User: The target is a LysR family transcriptional regulator from Tissierellia.

Target sequence: MLKIPKNVNIKITLYNNDYSFGNGICKLLLLIDEYKSINRACKEMRMAYSKAFKMINRAEADLNCTLLVGRIGGKGGGGSTLTPEARELIEIYQKLNIRTKEFVEKEIEELKNK

Starting minibinder sequence: MRPITKEDEREIRPIFEAMARRVFVDGVDASPYSRRKYLAKLSRKTGVLQKDLKRFFEKVLAQVEEEVAREQAEERNQ

Co-folded model of the target and the binder:
């Protein structure tokens, strides 16, 4: 008699052509928003700055939109903030992860009872 | 606009290395938006495709990050 494992893990990536938006870049963008600094976000994630820079560039190119803007000419030096497009994408991605997991869990329960 | 050549890379590399060292040595945290504007200006001045300049800068950034990390580790061992 088969006993189906209790847990499920789902990895979602969003993409148009060659690049994907997954958990890594989502977490990076949220940390950048928290710290207003790519450098500090990278330290938290133990991620190379050059890797983070490349990830953001690829996502912006694939989405054809800007995800980060910098402060220009402000006191206290520059910083990075999320664009409205980035915030919307993150919200959609988070909701998609939650809803997809709930759906799969429901399906597994149904398959076990049939 | 034309693809980047090895000669272009040789001429541009010192500039990109200096920019990269500002990030890793001086702690400058320039946004991708500000960087994109600079690369657009450089593309117009050189006639080189902006996407090629961006790709080359990404390469130089990674190389300098690794180099600076080694330098800082050696200083700590002194």
């Amino acid at each position: 008699m088969l006993k189906i494992p209790k847990n499920v893990n789902i990895k979602i990536t969003l993409y148009n052509n060659d690049y994907s938006f997954g958990n890594g870049i989502c977490k990076l963008l949220l940390l950048i928003d928290e710290y207003k600094s790519i450098n500090r976000a990278c330290k938290e994630m133990r991620m190379a700055y050059s890797k983070a820079f490349k990830m953001i560039n690829r996502a912006e190119a694939d989405l054809n939109c800007t995800l980060l803007v910098g402060r220009i000419g402000g006191k206290g030096g520059g910083g990075s903030t999320l664009t409205p497009e980035a915030r919307e994408l993150i919200e959609i991605y988070q909701k998609l992860n939650i809803r997809t997991k709930e759906f799969v869990e429901k399906e597994i329960e149904e398959l076990k009872n049939k | 606009m034309r693809p980047i050549t090895k000669e272009d890379e040789r001429e541009i590399r010192p500039i990109f290395e200096a920019m990269a060292r500002r990030v890793f040595v001086d702690g400058v945290d320039a946004s991708p938006y500000s960087r994109r504007k600079y690369l657009a200006k450089l593309s117009r001045k050189t006639g080189v495709l902006q996407k090629d300049l961006k790709r080359f800068f990404e390469k130089v950034l990674a190389q300098v990050e690794e180099e600076v990390a080694r330098e800082q580790a050696e200083e700590r061992n002194q």

Reply: Every structure and binding outcome here is predicted, and none is measured.

User: Does the binder's Leu61Trp mutant hold on to the target more tightly?

Reply: Seemingly not; its predicted grip loosens sharply. Leu61, in the binder's third helix, nestles against the target's Tyr49, Ser50 and Phe53. With tryptophan there, no reliable bound arrangement emerges. The double ring is probably too bulky for a space that leucine fits, so Leu61 stays.

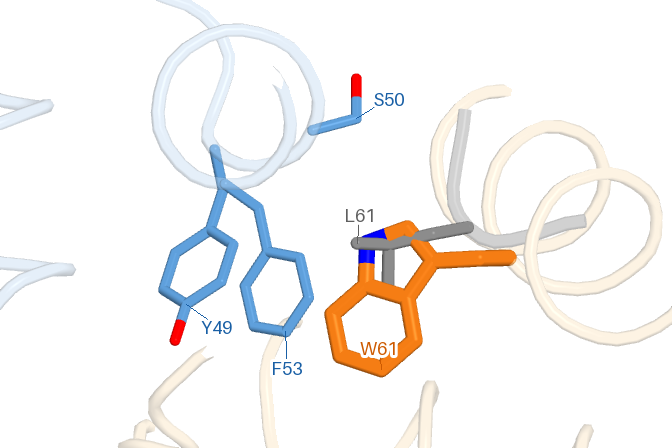
Leu61Trp beside target Tyr49, Ser50 and Phe53, with the old side chain gray, the new one orange and target residues blue. Dashes in these pictures mark polar contacts in a single prediction; the discussion ignores those that don't recur across predictions.

User: Would Ser31Thr likely compromise the binder's hold?

Reply: Unlikely; the hold is predicted to tighten. In this binder loop, serine only grazes target Val69, Gly70 and Ser80, whereas threonine rests against Leu68 and Val69, plausibly through its extra methyl group. Nearby, binder Asp29 shifts a hydrogen bond from target Ser37 to Ser80, binder Arg36 gains one to target Asn57, and binder Pro32 loses its packing against target Ile38 and Leu68. This becomes the best design so far.

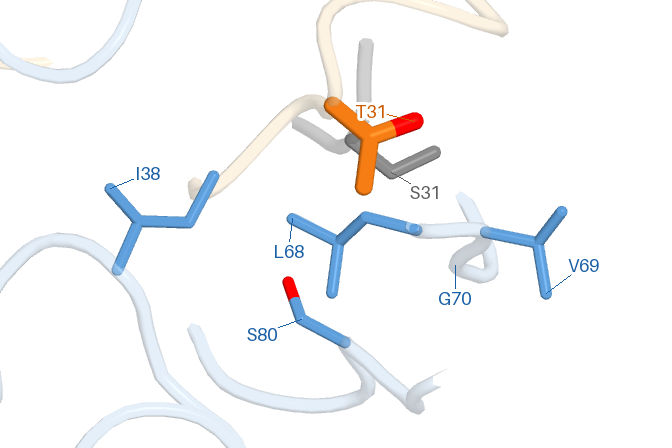
Ser31Thr with target Ile38, Leu68, Val69, Gly70 and Ser80.

User: Building on that, is Ala62Glu a favourable swap for binding?

Reply: It is predicted to be neutral. Alanine in the third helix hardly reaches target Ser50, while glutamate forms a salt bridge with target Lys54. Pairing these charges may only just repay the cost of drawing them away from water. Ala62 stays.

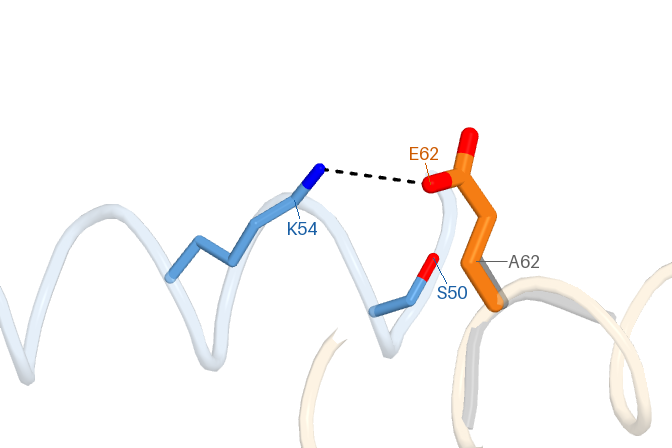
Ala62Glu with target Ser50 and Lys54.

User: Does the Glu65Val mutant grip more tightly?

Reply: Seemingly not; the modelled grip is far looser. Glu65, in the third helix, lies against target Ala48 and Tyr49 and hydrogen bonds to the backbone of Tyr49 and Ser50, as well as the Ser50 side chain. Valine's side chain can make none of those bonds, which may be why the mutant cannot be placed with confidence.

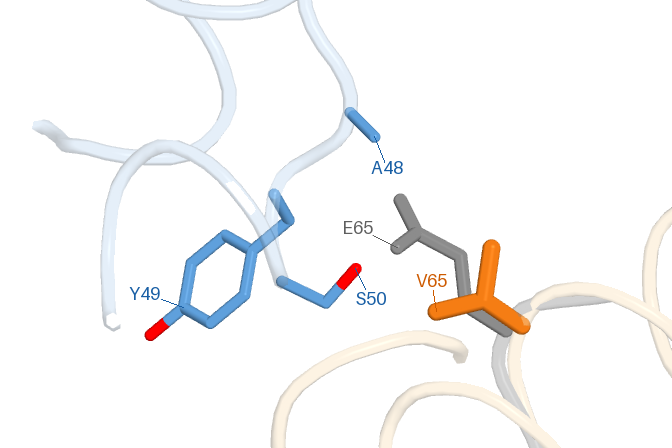
Glu65Val laid onto the earlier design's pose, with target Ala48, Tyr49 and Ser50.

User: Would Arg36Lys + Ala62Leu compromise the hold?

Reply: Yes, severely, according to the prediction. Arg36, in the second helix, makes a salt bridge with target Glu60 and a hydrogen bond with Asn57, while binder Ala62 contributes little contact. The mutant has no dependable docking. Lysine keeps the charge but may not span both partners, or leucine may crowd the interface; the two effects cannot be separated.

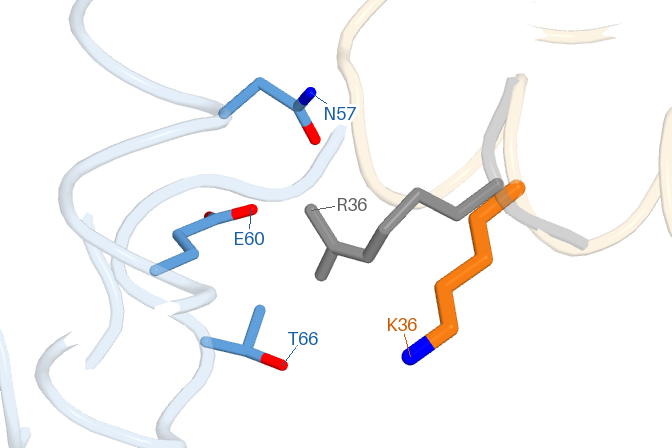
Arg36Lys with target Asn57, Glu60 and Thr66.

User: Could you say whether Leu61Phe is favourable?

Reply: No, it is computed to be strongly unfavourable. Leucine's fit against target Tyr49, Ser50 and Phe53 again gives way to an uncertain placement. With both aromatic replacements faring badly, this spot appears to lack room for a broad, rigid ring.

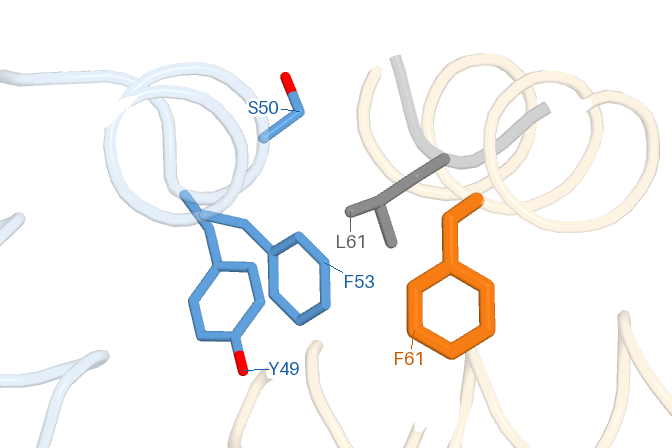
Leu61Phe with target Tyr49, Ser50 and Phe53.

User: Does the Phe24Trp mutant hold on more tightly?

Reply: Seemingly not; its predicted grip stays similar. Either ring, projecting from the first helix, leans on target Tyr49, so the larger one seems to do the same job. Binder Arg36 also trades its hydrogen bond to target Asn57 for one to Thr66 and loses some packing against Glu60. Phe24 stays.

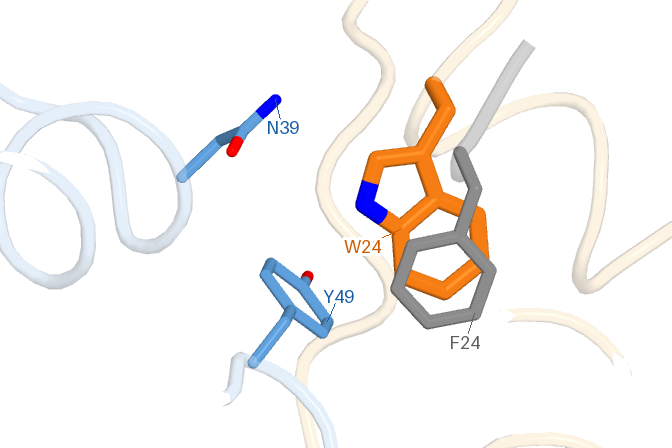
Phe24Trp with target Asn39 and Tyr49.

User: Would Val23Gln be likely to weaken the hold?

Reply: Yes, a large loss is expected. Val23 gives target Tyr49 another nonpolar partner from the first helix, and with glutamine no convincing complex forms. A longer side chain ending in a polar amide probably makes a poor match for that ring.

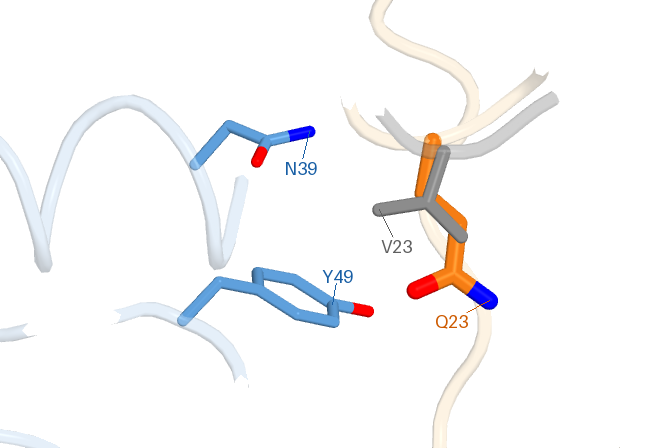
Val23Gln with target Asn39 and Tyr49.

User: Is Val23Ile a favourable swap?

Reply: In the prediction it neither helps nor harms. Isoleucine meets target Tyr49 just as valine does. Taken with the glutamine result, this suggests that a branched, nonpolar side chain is what counts, with room for one more carbon. Val23 stays.

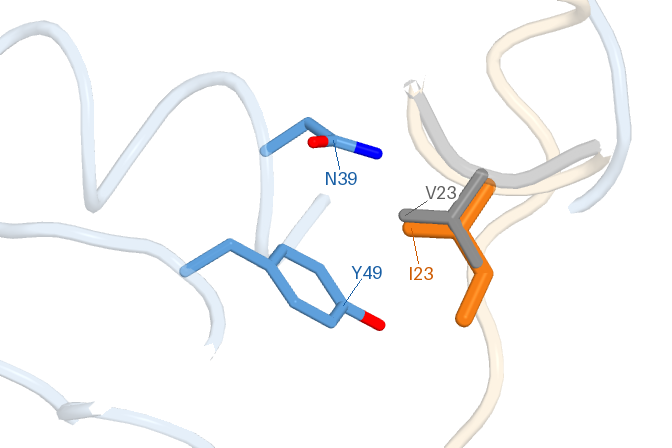
Val23Ile with target Asn39 and Tyr49.

User: Does Asp29His + Glu58His give a tighter grip?

Reply: Seemingly not; the computed grip is much weaker. Asp29, in the binder loop, touches target Ser37 and Ile38 and hydrogen bonds to the Ile38 backbone and Ser80. Glu58, in the third helix, lies against target Phe53 and bonds to Asn57. With two histidines, the binder finds no clear position. Losing either carboxylate's bonds could be responsible.

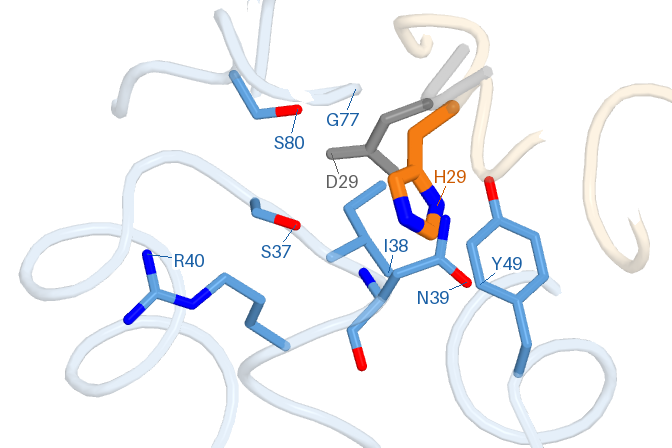
Asp29His laid onto the earlier design's pose, near target Ser37, Ile38, Asn39 and Ser80.

User: Would Asp29Gln + Ala30Phe compromise the hold?

Reply: Yes, the modelled hold suffers greatly. Besides Asp29's bonds, this binder loop supplies a hydrogen bond from the Ala30 backbone to target Tyr49. The mutant yields no trustworthy complex. Glutamine is longer than aspartate and uncharged, and phenylalanine is far bulkier than alanine, so either might unseat the loop.

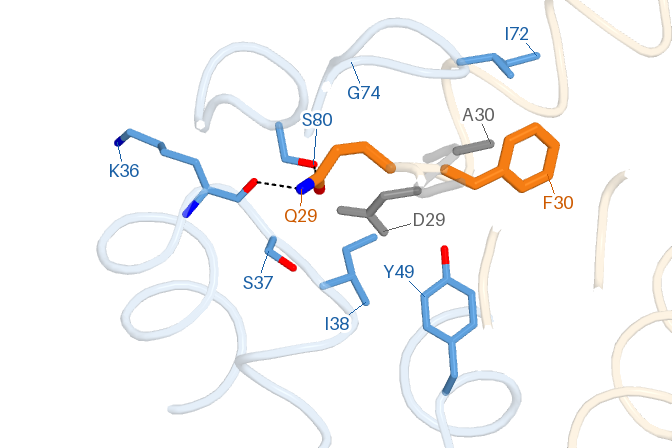
Asp29Gln + Ala30Phe near target Ser37, Ile38, Tyr49, Ile72 and Ser80.

User: Could you say whether Phe24Glu + Thr31Met favours binding?

Reply: No, it is predicted to be highly unfavourable. Binder Phe24 covers target Tyr49, and binder Thr31 sits against target Leu68 and Val69; after the swaps, the binding mode is unresolved. Putting a charge in place of a ring could spoil the first contact, and a long methionine could overfill the second, but neither is tested alone.

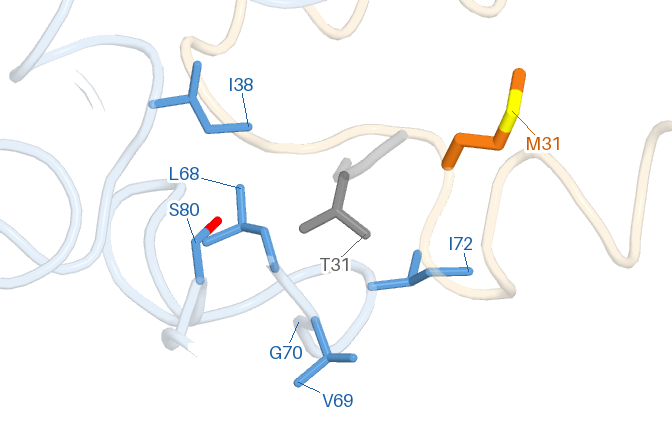
Thr31Met laid onto the earlier design's pose, near target Leu68, Val69 and Gly70.

User: Does the Arg35Met + Arg55Asp mutant hold on more tightly?

Reply: Seemingly yes; its predicted grip tightens. At position 35 in the second helix, methionine lies against target Phe53, as arginine does. Position 55, in the third helix, has no lasting target contact either way. The contacts therefore don't explain the gain, though a nonpolar partner for Phe53 or less positive charge near a basic target surface might help. Both swaps join Thr31 in the best design so far.

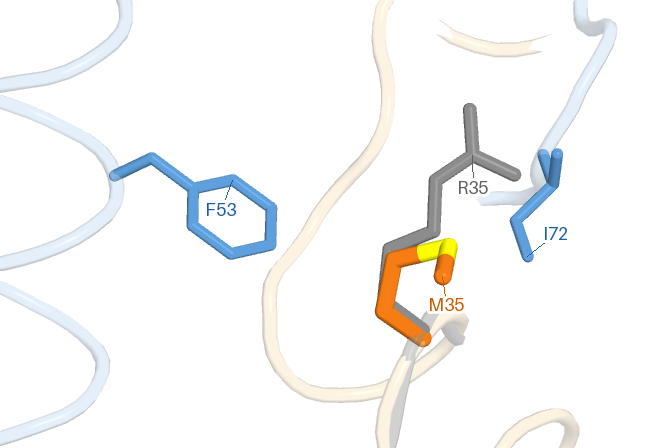
Arg35Met with target Phe53 and Ile72.

User: Would Phe57Leu likely compromise that design's hold?

Reply: Yes, the hold is expected to weaken. Phe57, in the third helix, presses against target Phe53, which the smaller leucine only brushes. Binder Leu61 also loses its contacts with target Tyr49 and Ser50, suggesting that the ring helps seat this stretch of helix. Phe57 stays.

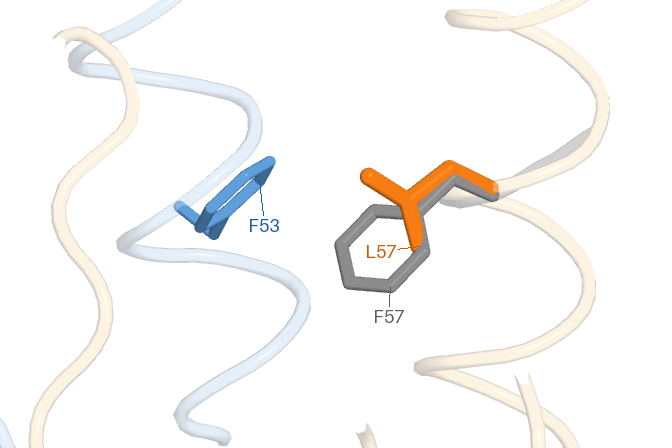
Phe57Leu with target Phe53.

User: Is Ile12Val + Lys51Arg favourable?

Reply: The pair is computed to be neutral. These positions, in the binder's first and third helices, make no persistent contact with the target before or after. Both swaps also preserve the side chain's general character, and neither is carried forward.

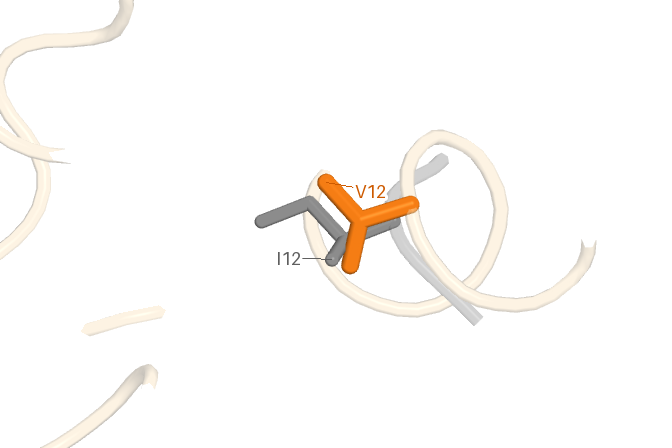
Ile12Val, with no target residue close enough to be drawn.

User: Does the Asp29Tyr mutant grip more tightly?

Reply: Seemingly not; its modelled grip loosens. In the best design so far, Asp29 hydrogen bonds to the backbone of target Ile38 and Asn39 and to the side chains of Asn39 and Ser80. Tyrosine keeps a bond to Asn39, reaches target Tyr49, Gly76 and Gly77, and adds a backbone bond with Gly73, but gives up aspartate's other bonds. Target Arg58 also pairs with binder Glu58 while coming close to the like charge of binder Lys54. The new contacts apparently cannot replace a compact carboxylate anchor.

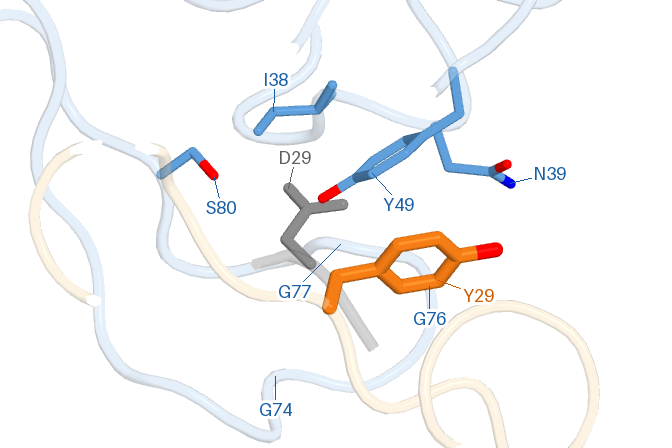
Asp29Tyr near target Ile38, Asn39, Tyr49, Gly76, Gly77 and Ser80.

User: Would Lys54Arg compromise the hold?

Reply: Unlikely; the predicted hold stays about the same. The binder's Lys54, in the third helix, only skims target Asn57. Arginine settles against Asn57 and Arg58, and binder Asp55 and Glu58 gain salt bridges to that same Arg58. However, two positive charges now sit close together, and binder Arg36 loses its bond to target Asn57. Gains and costs may cancel, and the swap is not kept.

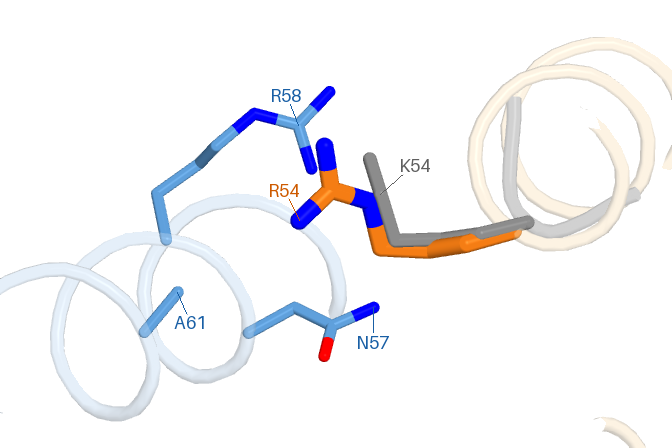
Lys54Arg with target Asn57, Arg58 and Ala61.

User: Could you say whether Asp29Leu + Tyr33Ser is favourable?

Reply: No, predicted binding is far worse. Leucine forfeits Asp29's hydrogen bonds and makes only glancing contacts, including with target Asn39, Arg71 and Ile72. In the second helix, Tyr33 rests on target Thr66 and Val69, whereas serine instead bonds to the Leu68 backbone. The loss fits the other mutants at binder position 29, but removing the tyrosine ring may contribute too.

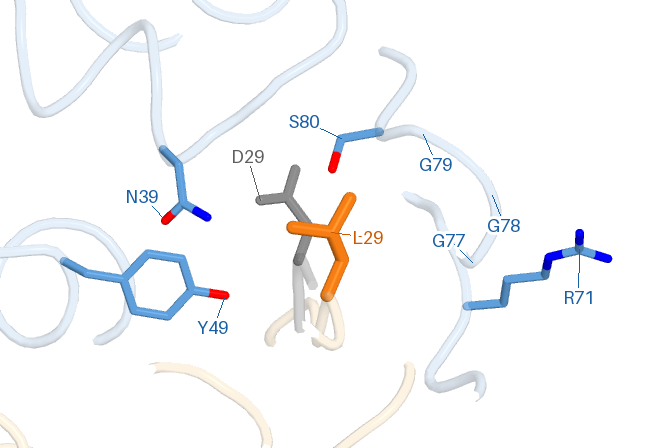
Asp29Leu near target Asn39, Tyr49, Arg71, Gly79 and Ser80.

User: Does the Lys54Met mutant hold on more tightly?

Reply: Seemingly yes; the predicted grip is much tighter. Where lysine scarcely meets target Asn57, methionine fits against both Phe53 and Asn57. Since arginine adds contacts here without improving the outcome, the likely advantage is a flexible, uncharged side chain that extends the nonpolar cover over Phe53. The swap is kept.

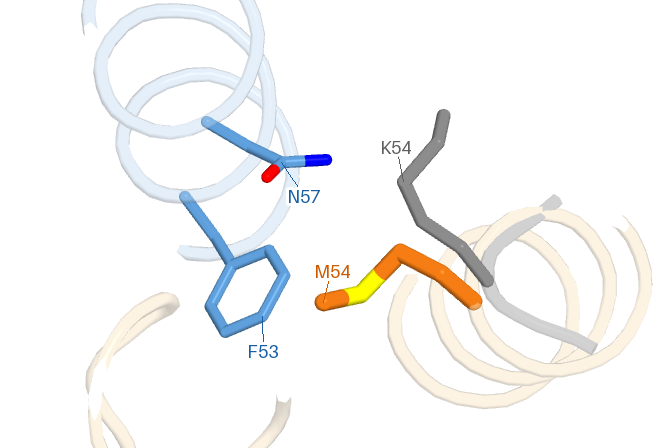
Lys54Met with target Phe53 and Asn57.

User: Which design is best overall, and what does this target want from a binder?

Reply: The best carries Ser31Thr + Arg35Met + Lys54Met + Arg55Asp. Its interface is modelled with confidence, and it is predicted to bind far better than the starting design.

Final sequence: MRPITKEDEREIRPIFEAMARRVFVDGVDATPYSMRKYLAKLSRKTGVLQKDLMDFFEKVLAQVEEEVAREQAEERNQ

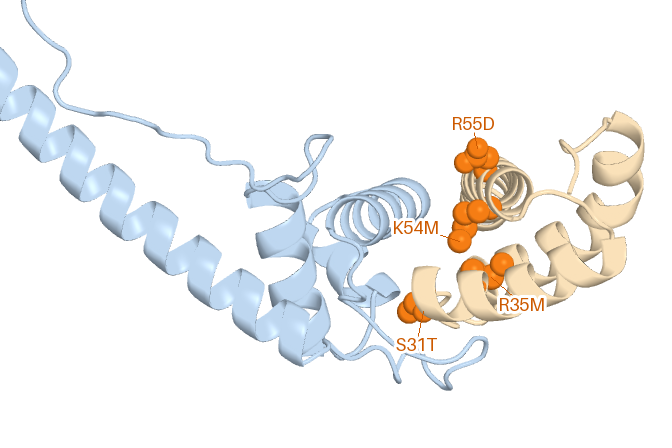
The whole final complex, with the target pale blue, the binder pale orange and side chains that differ from the start as orange spheres.

The predictions favour nonpolar cover for two target rings, Tyr49 and Phe53. Tyr49 suits valine or isoleucine at binder position 23 and phenylalanine or tryptophan at 24. Phe53 suits the binder's Phe57 and Met54, along with Met35, whose benefit is seen only together with Asp55. Binder Leu61 touches both rings and fares much better than either aromatic replacement.

Around that core, the favoured designs keep well-matched polar groups. Binder Asp29 bonds to the target backbone at Ile38 and Asn39, and binder Glu65 does so at Tyr49 and Ser50. Binder Arg36 and Glu58 both reach target Asn57, with Arg36 also pairing with target Glu60, though neither is swapped alone. Threonine is preferred to serine at binder position 31, beside target Leu68.

On the binder, the predictions argue against a ring at 61, a polar amide at 23, shrinking Phe57 to leucine, or giving up the carboxylates at 29 and 65. Extra salt bridges to target Lys54 or Arg58 come with no net predicted gain, so the better prospect is closer nonpolar packing around target Phe53 with the hydrogen-bonded anchors left intact.